# A nanobody against an ImmA/IrrE family metallo-endopeptidase

This site asks a binder to cover greasy methionine and aromatic side chains while accommodating the acids and bases around them. Burying the first kind can pay, but burying a charge without a partner is costly. The target is an ImmA/IrrE family metallo-endopeptidase from Microbacteriaceae, possibly just one domain of it.

Target sequence: MAGRVDQAALKLLDDRGIPESLSMMDLQRRLQDITGRDLEYYVASNLEGKEIHGVWGSDLEQNVDMVYCPPGNPTVQYFIIQHEHGHMIASPNGAGKNIGANPEIVELLGTAIPLGRRLDFTFQHSDFSAEEERLAEMVGAELAVRVLRYEKGRGKDFQFGRVFER

Starting nanobody: QVQLVESGGGLVQPGGRLRLSCAASGFTGNTYDAQWYRQSPGTERELVAAISPRGWKIDYGDSVKGRFTISRDNAKTTVYLEMNSLKPEDTATYYCSASVVFEQYWGRGTQVTVSS

Backbone model:
């Protein structure tokens, strides 16, 4: 699939200054520079088997983005996270909707969200159009290639951090 | 280059206390989860405590819950383990660990020995 959508994803990444080969840690840093927020990652067992595979939310009070993925195969987790990174590249301020604290998402992530923080959270439930999801998928796929290009040069297998798995 | 350096281990009597420190360098900001693990000879390495980048999520191993406290000072890029009410079964090599998404880094460890 090397059409205009692919070239739009490449142009967007070039405009954001994302190199063609980079580590995941460097990508994380660059995403933080693009959004102006810290970026944290979590494994949320409540996502296992759900239609929602990944969640990107923001706590604007604490100036932090949070990306959640289900437990399981690290390769699957990698691509889920890169899809959410695609949204952050394409729409760093979110989907343009401020839904506030979404009770369904809060309940879905309940065990992954620290107690006493729910009143300060602002989650941006993913309410992207089909076109926005397609763009995020294409951007995320290209990010995945660029990080794999760097990591293959080092012979590493991907393994997500396990501290917060359920 | 990421580096984790533990300090603060030593010999202590039962019921005593110790504070372990883990100096972290080479990370891009405060983007890592931090953990303490321990290992006694002939056993598998076990999780002691873990803390998320901002301290929002903290986990403890069942055997240390209520006695140990993990914390971090992000301005000093240092992770701590306060160990109280130490028991002989806490004797182990304690390792600092840090996770950045698909990377896990380890320190060389510091020995804690609890005996009379």

Every structure and every change in binding described here is computed by a model, and none is measured. Numbering runs sequentially along each chain rather than following an antibody scheme. Each mutant is built on, and compared with, the working design, meaning the best one so far. Substitutions are always in the binder.

## Contacts across the CDR loops

The first mutant is Lys57→Phe + Phe102→Met. In CDR2, Lys57 rests on target Phe164, close to the like charge of Arg166. In CDR3, Phe102 lies against target Met24, Tyr78, Ile81, Phe158 and Phe160. Computed binding goes up, and both substitutions are kept. Phe57 spreads over target Tyr42, Ala112, Pro114, Phe164 and Arg166, while Met102 holds on to Met24, Tyr78 and Phe158. Flexible methionine may fit this hydrophobic patch more easily, but the pair does not separate the contributions.

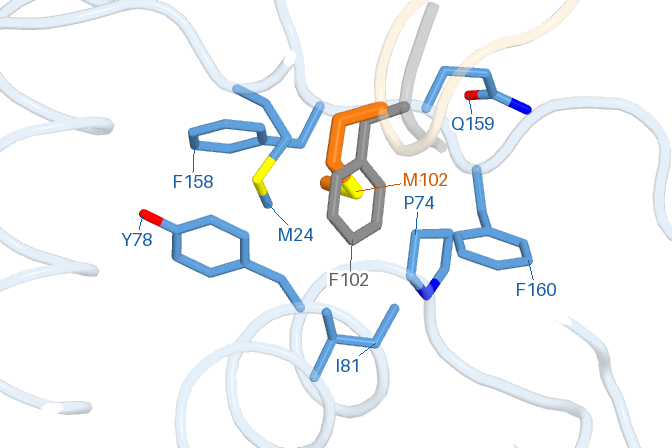
Phe102→Met among target Met24, Tyr78, Ile81 and Phe158, with the old side chain gray, the new one orange and target residues blue. These views use one predicted model apiece and draw its polar contacts as dashes; the text follows the consensus of the predictions, so the two can differ.

Gly29→Arg + Ile51→Met changes a CDR1 glycine with no lasting target contact and a CDR2 isoleucine that only grazes target Phe164. This mutant is predicted to bind much more tightly and becomes the working design. Arg29 lies along target Gln32 and forms salt bridges with target Asp33 and Asp38, while Met51 makes no stable contact. Nearby, binder Phe27 gains target Met25 and binder Thr31 hydrogen-bonds to Gln32. Pairing a base with these acids is the likelier source of the gain.

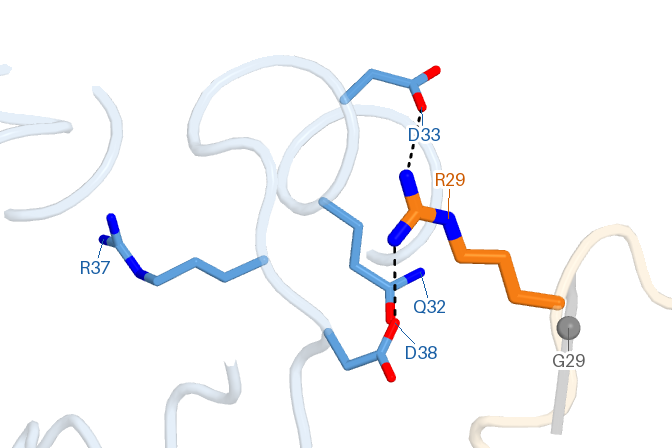
Gly29→Arg beside target Gln32, Asp33 and Asp38.

In Thr31→Ile + Val101→Ala, the threonine is a hydrogen-bond partner of target Gln28 and Gln32, and the CDR3 valine touches target Met24, Gln28 and Tyr41. Computed binding drops steeply. The model cannot place the mutant reliably, so there are no new contacts to read. Losing either the hydroxyl or the valine's bulk could be responsible.

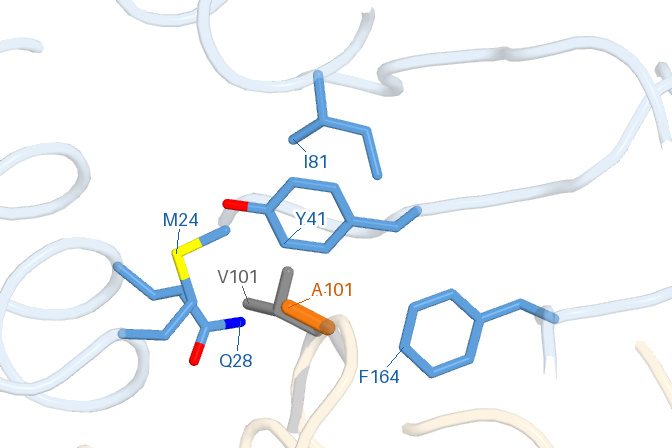
Val101→Ala laid onto the working design's pose, near target Met24, Gln28 and Tyr41.

Asp33→Asn + Trp56→Pro alters a CDR1 aspartate lying on target Phe164 and a CDR2 tryptophan covering target Gln62, Val64, Met66 and Pro114. The prediction is for far weaker binding, with no dependable pose. Proline would remove a broad ring and constrain the loop, though the asparagine may also contribute.

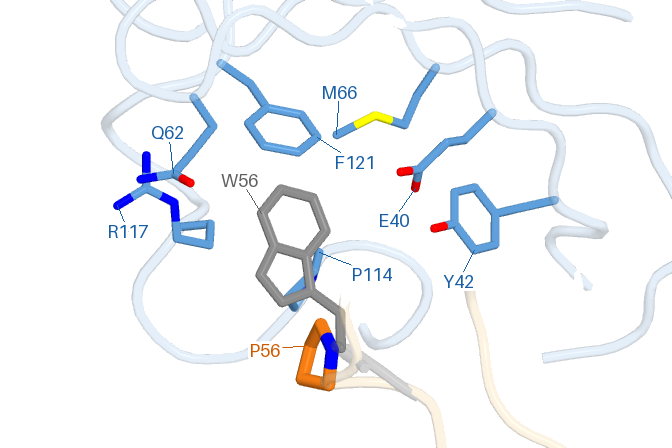
Trp56→Pro superimposed on the working design's pose, near target Gln62, Met66 and Pro114.

## Position 57 and the CDR3 flank

Next is Thr28→Ile + Phe57→Val. Thr28 in CDR1 touches the target's Arg29, and Phe57 now sits on target Tyr42, Pro114 and Arg166. Computed binding goes down. Ile28 keeps the same partner, Val57 reaches Tyr42 and Phe164, and binder Trp56 loses target Val64. Either β-branched newcomer may unsettle its loop.

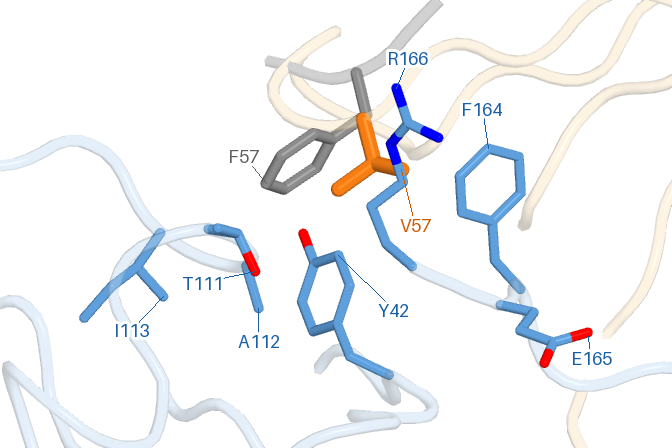
Phe57→Val near target Tyr42, Phe164 and Arg166.

Phe57→Lys alone restores the starting residue in place of that same ring on target Tyr42, Pro114 and Arg166. The mutant is predicted to bind more tightly, and the lysine is carried forward. It touches only Tyr42, but binder Ser52 now meets that tyrosine too, and binder Glu103 gains a hydrogen bond to the backbone of target Met25. A small shift in the whole pose may matter more than local coverage. In hindsight, Met102 probably drove the first mutant's gain, although the background has changed since.

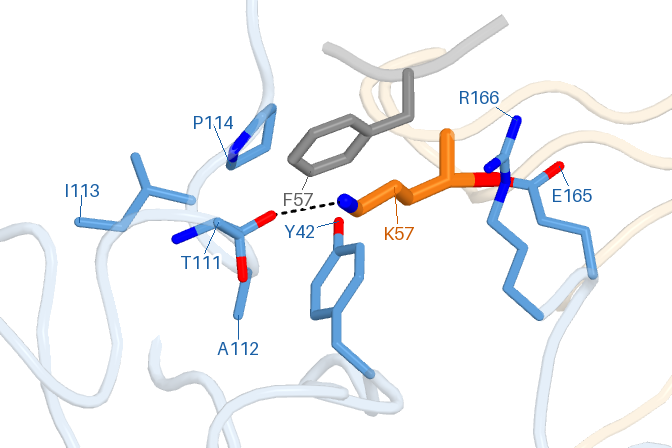
Phe57→Lys near target Tyr42, Pro114 and Arg166.

Thr31→Ile + Glu103→Arg again replaces the threonine bonded to target Gln28 and Gln32. Glu103 in CDR3 hydrogen-bonds to the backbone of target Met24 and Met25 and pairs with Arg154, though it is also near Glu151. Computed binding falls sharply, and the pose is uncertain. Ile31 is common to this mutant and an earlier steep loss, which casts suspicion on it, but an arginine facing Arg154 could also hurt.

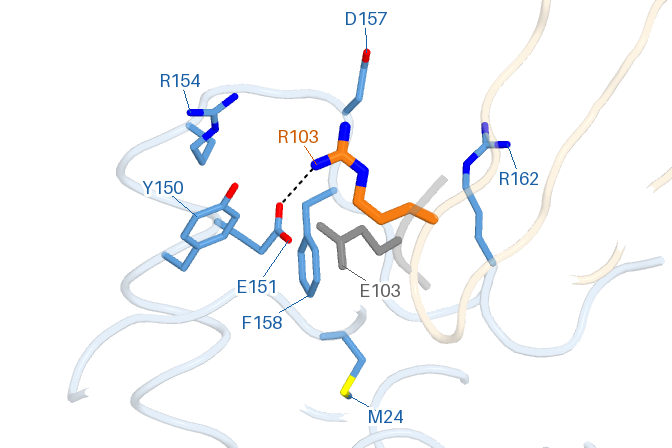
Glu103→Arg near target Met24, Glu151 and Arg154.

Ile58→Leu + Tyr105→Lys involves a CDR2 residue with no regular target contact and a CDR3 tyrosine resting on target Met25. Computed binding rises, so both join the working design. Leu58 stays off the target and Lys105 still touches Met25. Binder Val100 trades target Met24 for Tyr41, and binder Glu103 shifts its packing from Met24 to Met25. These small rearrangements do not clearly explain the gain.

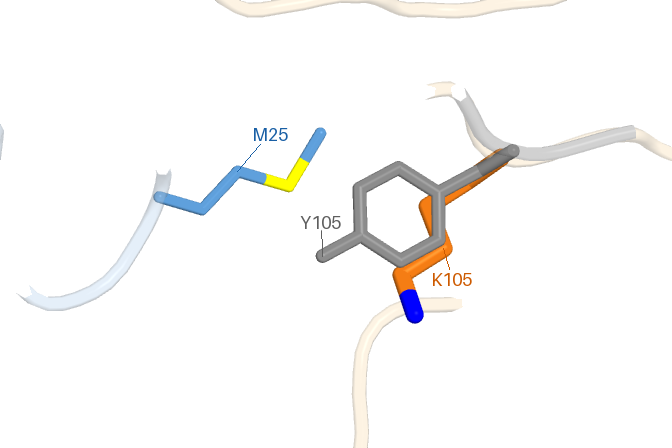
Tyr105→Lys beside target Met25.

## The acidic strand and the neighboring hydrophobic surface

Arg29→Lys keeps the charge of a residue that lies on target Gln32 and pairs with Asp38. Predicted binding is much weaker. The salt bridge survives, but the Gln32 contact goes, as does the hydrogen bond from binder Arg54 to the backbone of target Gln62. Charge alone appears insufficient, and arginine's longer reach and flat guanidinium group probably matter.

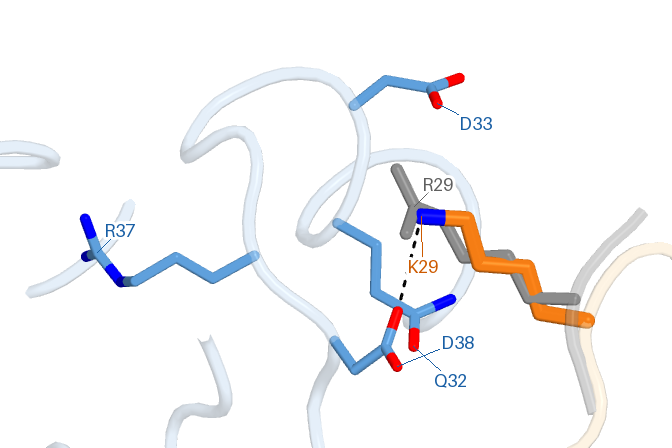
Arg29→Lys beside target Gln32, Asp33 and Asp38.

In Trp56→Tyr + Val101→Asn, the tryptophan spans target Tyr42, Met66, Pro114 and Arg117, and the valine nestles against target Met24, Tyr41 and Ile81. Computed binding goes far down, and the model settles on no trustworthy pose. A polar amide would suit the valine's greasy surroundings poorly, and the smaller ring may add to the cost.

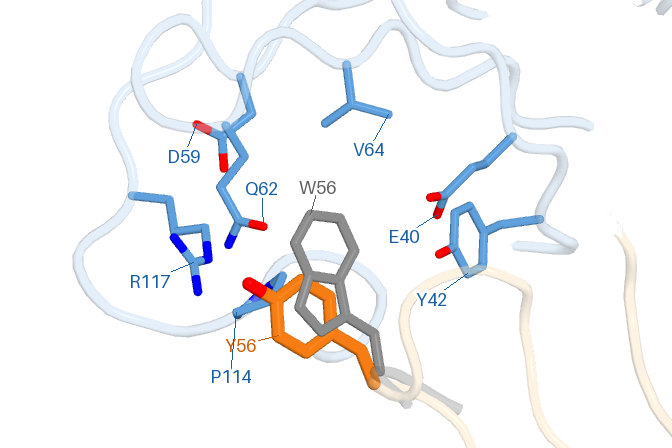
Trp56→Tyr laid onto the working design's pose, near target Tyr42, Pro114 and Arg117.

Pro53→Tyr + Val100→Leu enlarges a CDR2 proline on target Glu40 and a CDR3 valine set among target Met25, Gln28 and Tyr41. This mutant is predicted to bind far more weakly and has no reliable placement. Crowding at either spot is plausible, as is the loss of proline's rigidity.

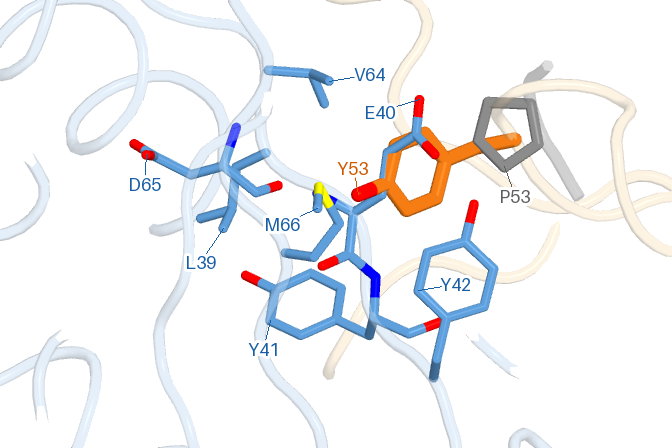
Pro53→Tyr superimposed on the working design's pose, near target Glu40, Tyr41 and Tyr42.

Trp56→Tyr + Glu103→Met replaces the ring spanning target Tyr42 to Arg117, along with the glutamate bonded to the backbone of target Met24 and Met25. Computed binding drops heavily. Tyr56 retains Pro114 and hydrogen-bonds to Arg117 but gives up Tyr42 and Met66. Met103 finds target Met24, Tyr78, Glu151, Phe158 and Phe160, without the backbone bonds. The new packing apparently fails to repay what is lost, though neither substitution is isolated.

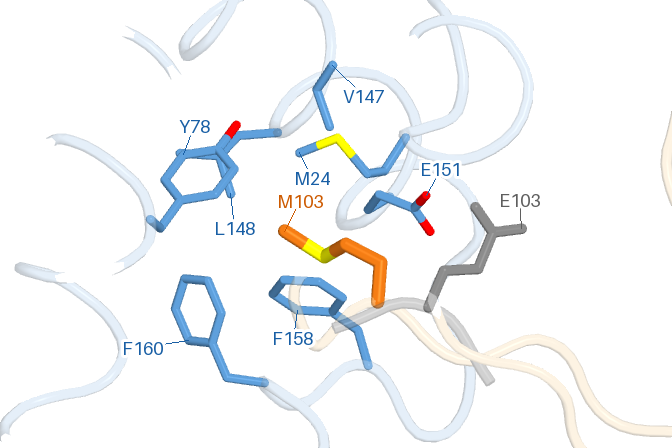
Glu103→Met among target Met24, Tyr78, Glu151 and Phe158.

Pro53→Lys + Ala98→Trp changes the proline on target Glu40 and a CDR3 alanine that just brushes target Met25. Modelled binding is far weaker, and no convincing pose emerges. Lysine might in principle pair with Glu40, but the loop may need proline's shape, or tryptophan may not fit at the base of CDR3.

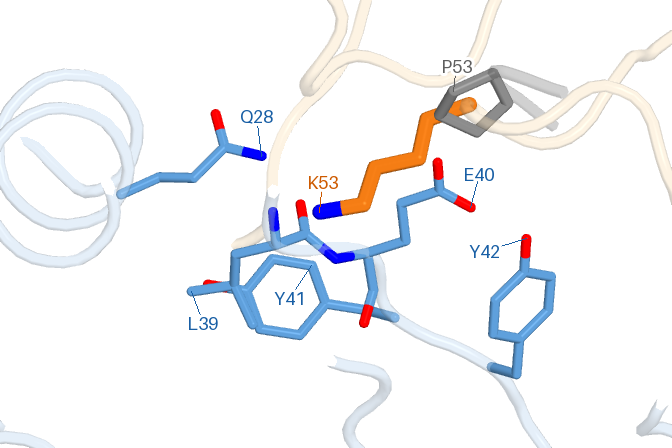
Pro53→Lys laid onto the working design's pose, near target Glu40 and Tyr42.

Pro53→Ala changes only the proline against target Glu40. Computed binding goes down by a wide margin. Alanine still touches Glu40, but binder Ser52 loses target Tyr42, and binder Trp56 loses Tyr42 and Met66. Since small, aromatic and basic replacements all accompany large losses, proline probably serves to hold CDR2 in shape.

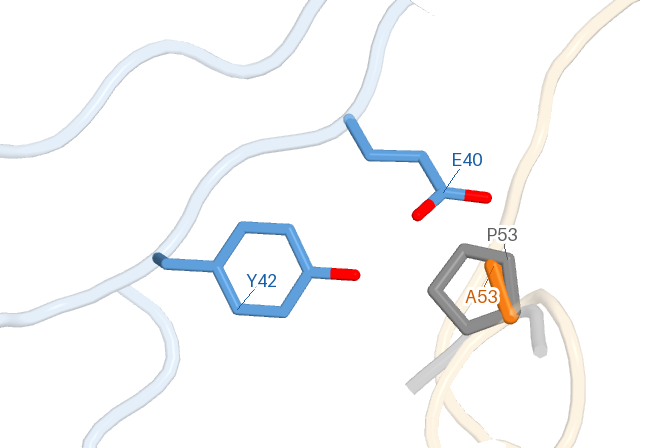
Pro53→Ala beside target Glu40 and Tyr42.

Val101→Glu puts an acid where valine meets target Met24, Tyr41 and Ile81. The mutant is predicted to bind much more weakly, and its position on the target is unresolved. Burying an unpaired carboxylate is the likely cost. Together with the alanine and asparagine mutants, this suggests a need for a nonpolar side chain that fills the space.

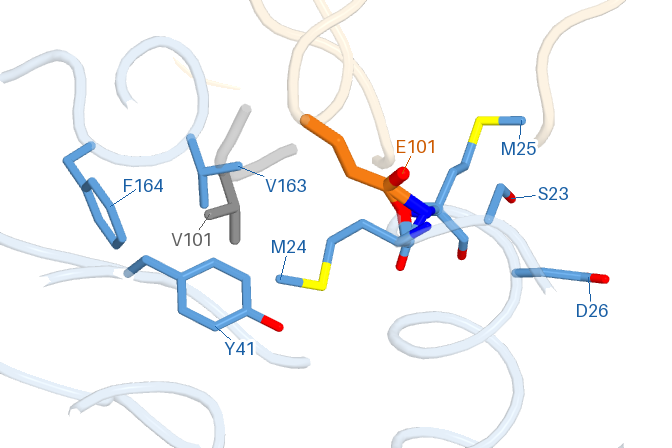
Val101→Glu superimposed on the working design's pose, near target Met24, Met25 and Tyr41.

Arg29→Gly removes the side chain that meets target Gln32 and Asp38 while leaving binder Met51 in place. Computed binding falls a long way. Glycine makes no lasting contact, which supports arginine as the main source of the earlier large gain.

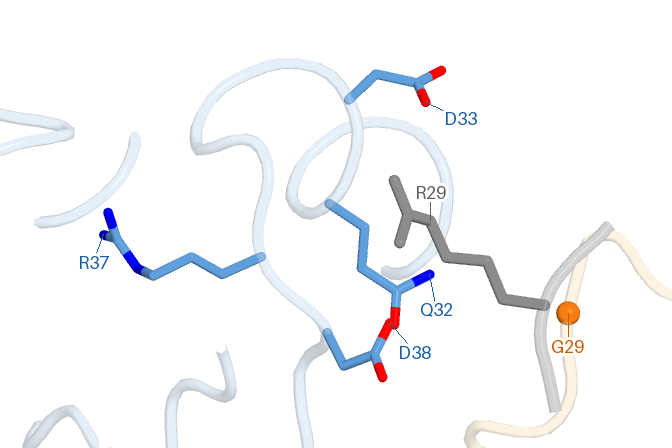
Arg29→Gly beside target Gln32, Asp33 and Asp38.

In Arg54→Lys + Gln104→Tyr, the CDR2 arginine bridges target Asp38 and Glu40, touches Val64 and hydrogen-bonds to the Gln62 backbone. Gln104 in CDR3 has no persistent partner. The prediction is for much weaker binding. Lys54 keeps the salt bridges but loses the packing and backbone bond, and sits near the like charge of target Arg117. Tyr104 reaches target Gly161 and the Arg162 backbone, while binder Trp56 loses Tyr42 and Met66. As at position 29, lysine may be an incomplete stand-in for arginine, though the tyrosine could share the blame.

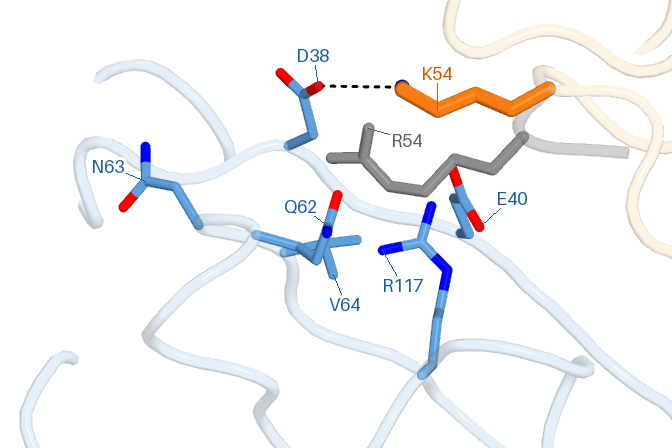
Arg54→Lys near target Asp38, Glu40, Gln62 and Arg117.

## The whole interface

The best design carries Gly29→Arg + Ile51→Met + Ile58→Leu + Phe102→Met + Tyr105→Lys. It is predicted to bind far more tightly than the starting nanobody, and its modelled interface is confident.

Final sequence: QVQLVESGGGLVQPGGRLRLSCAASGFTRNTYDAQWYRQSPGTERELVAAMSPRGWKLDYGDSVKGRFTISRDNAKTTVYLEMNSLKPEDTATYYCSASVVMEQKWGRGTQVTVSS

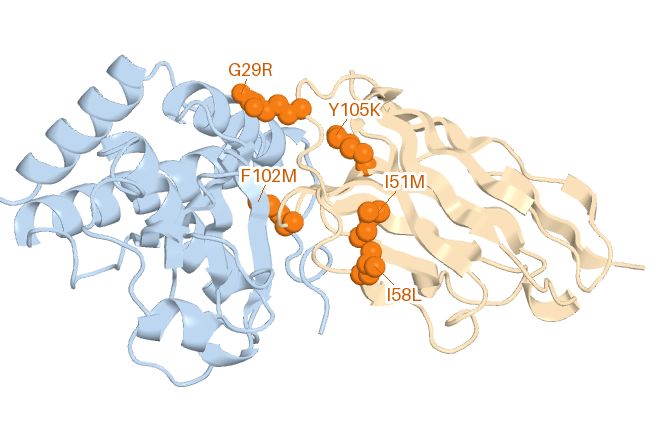
The final complex, with the target pale blue, the binder pale orange and side chains that differ from the start as orange spheres.

The predictions favor arginines facing the target's acidic strand, with binder Arg29 on Asp38 and binder Arg54 on Asp38 and Glu40. They also favor a rigid proline at binder position 53 and a compact hydrophobic residue at 101, against target Met24, Tyr41 and Ile81. Methionine at 102 appears to suit the patch around target Tyr78 and Phe158.

On the less direct evidence of paired substitutions, the model prefers to keep binder Thr31 bonded to target Gln28 and Gln32, binder Trp56 across target Tyr42 and Met66, and binder Glu103 against the backbone of target Met24 and Met25. At binder position 57, it prefers lysine to phenylalanine despite the smaller footprint. The changes to avoid, by these predictions, are lysine or glycine at 29, replacement of Pro53, an acid at 101, and added hydrophobic contact that costs existing hydrogen bonds.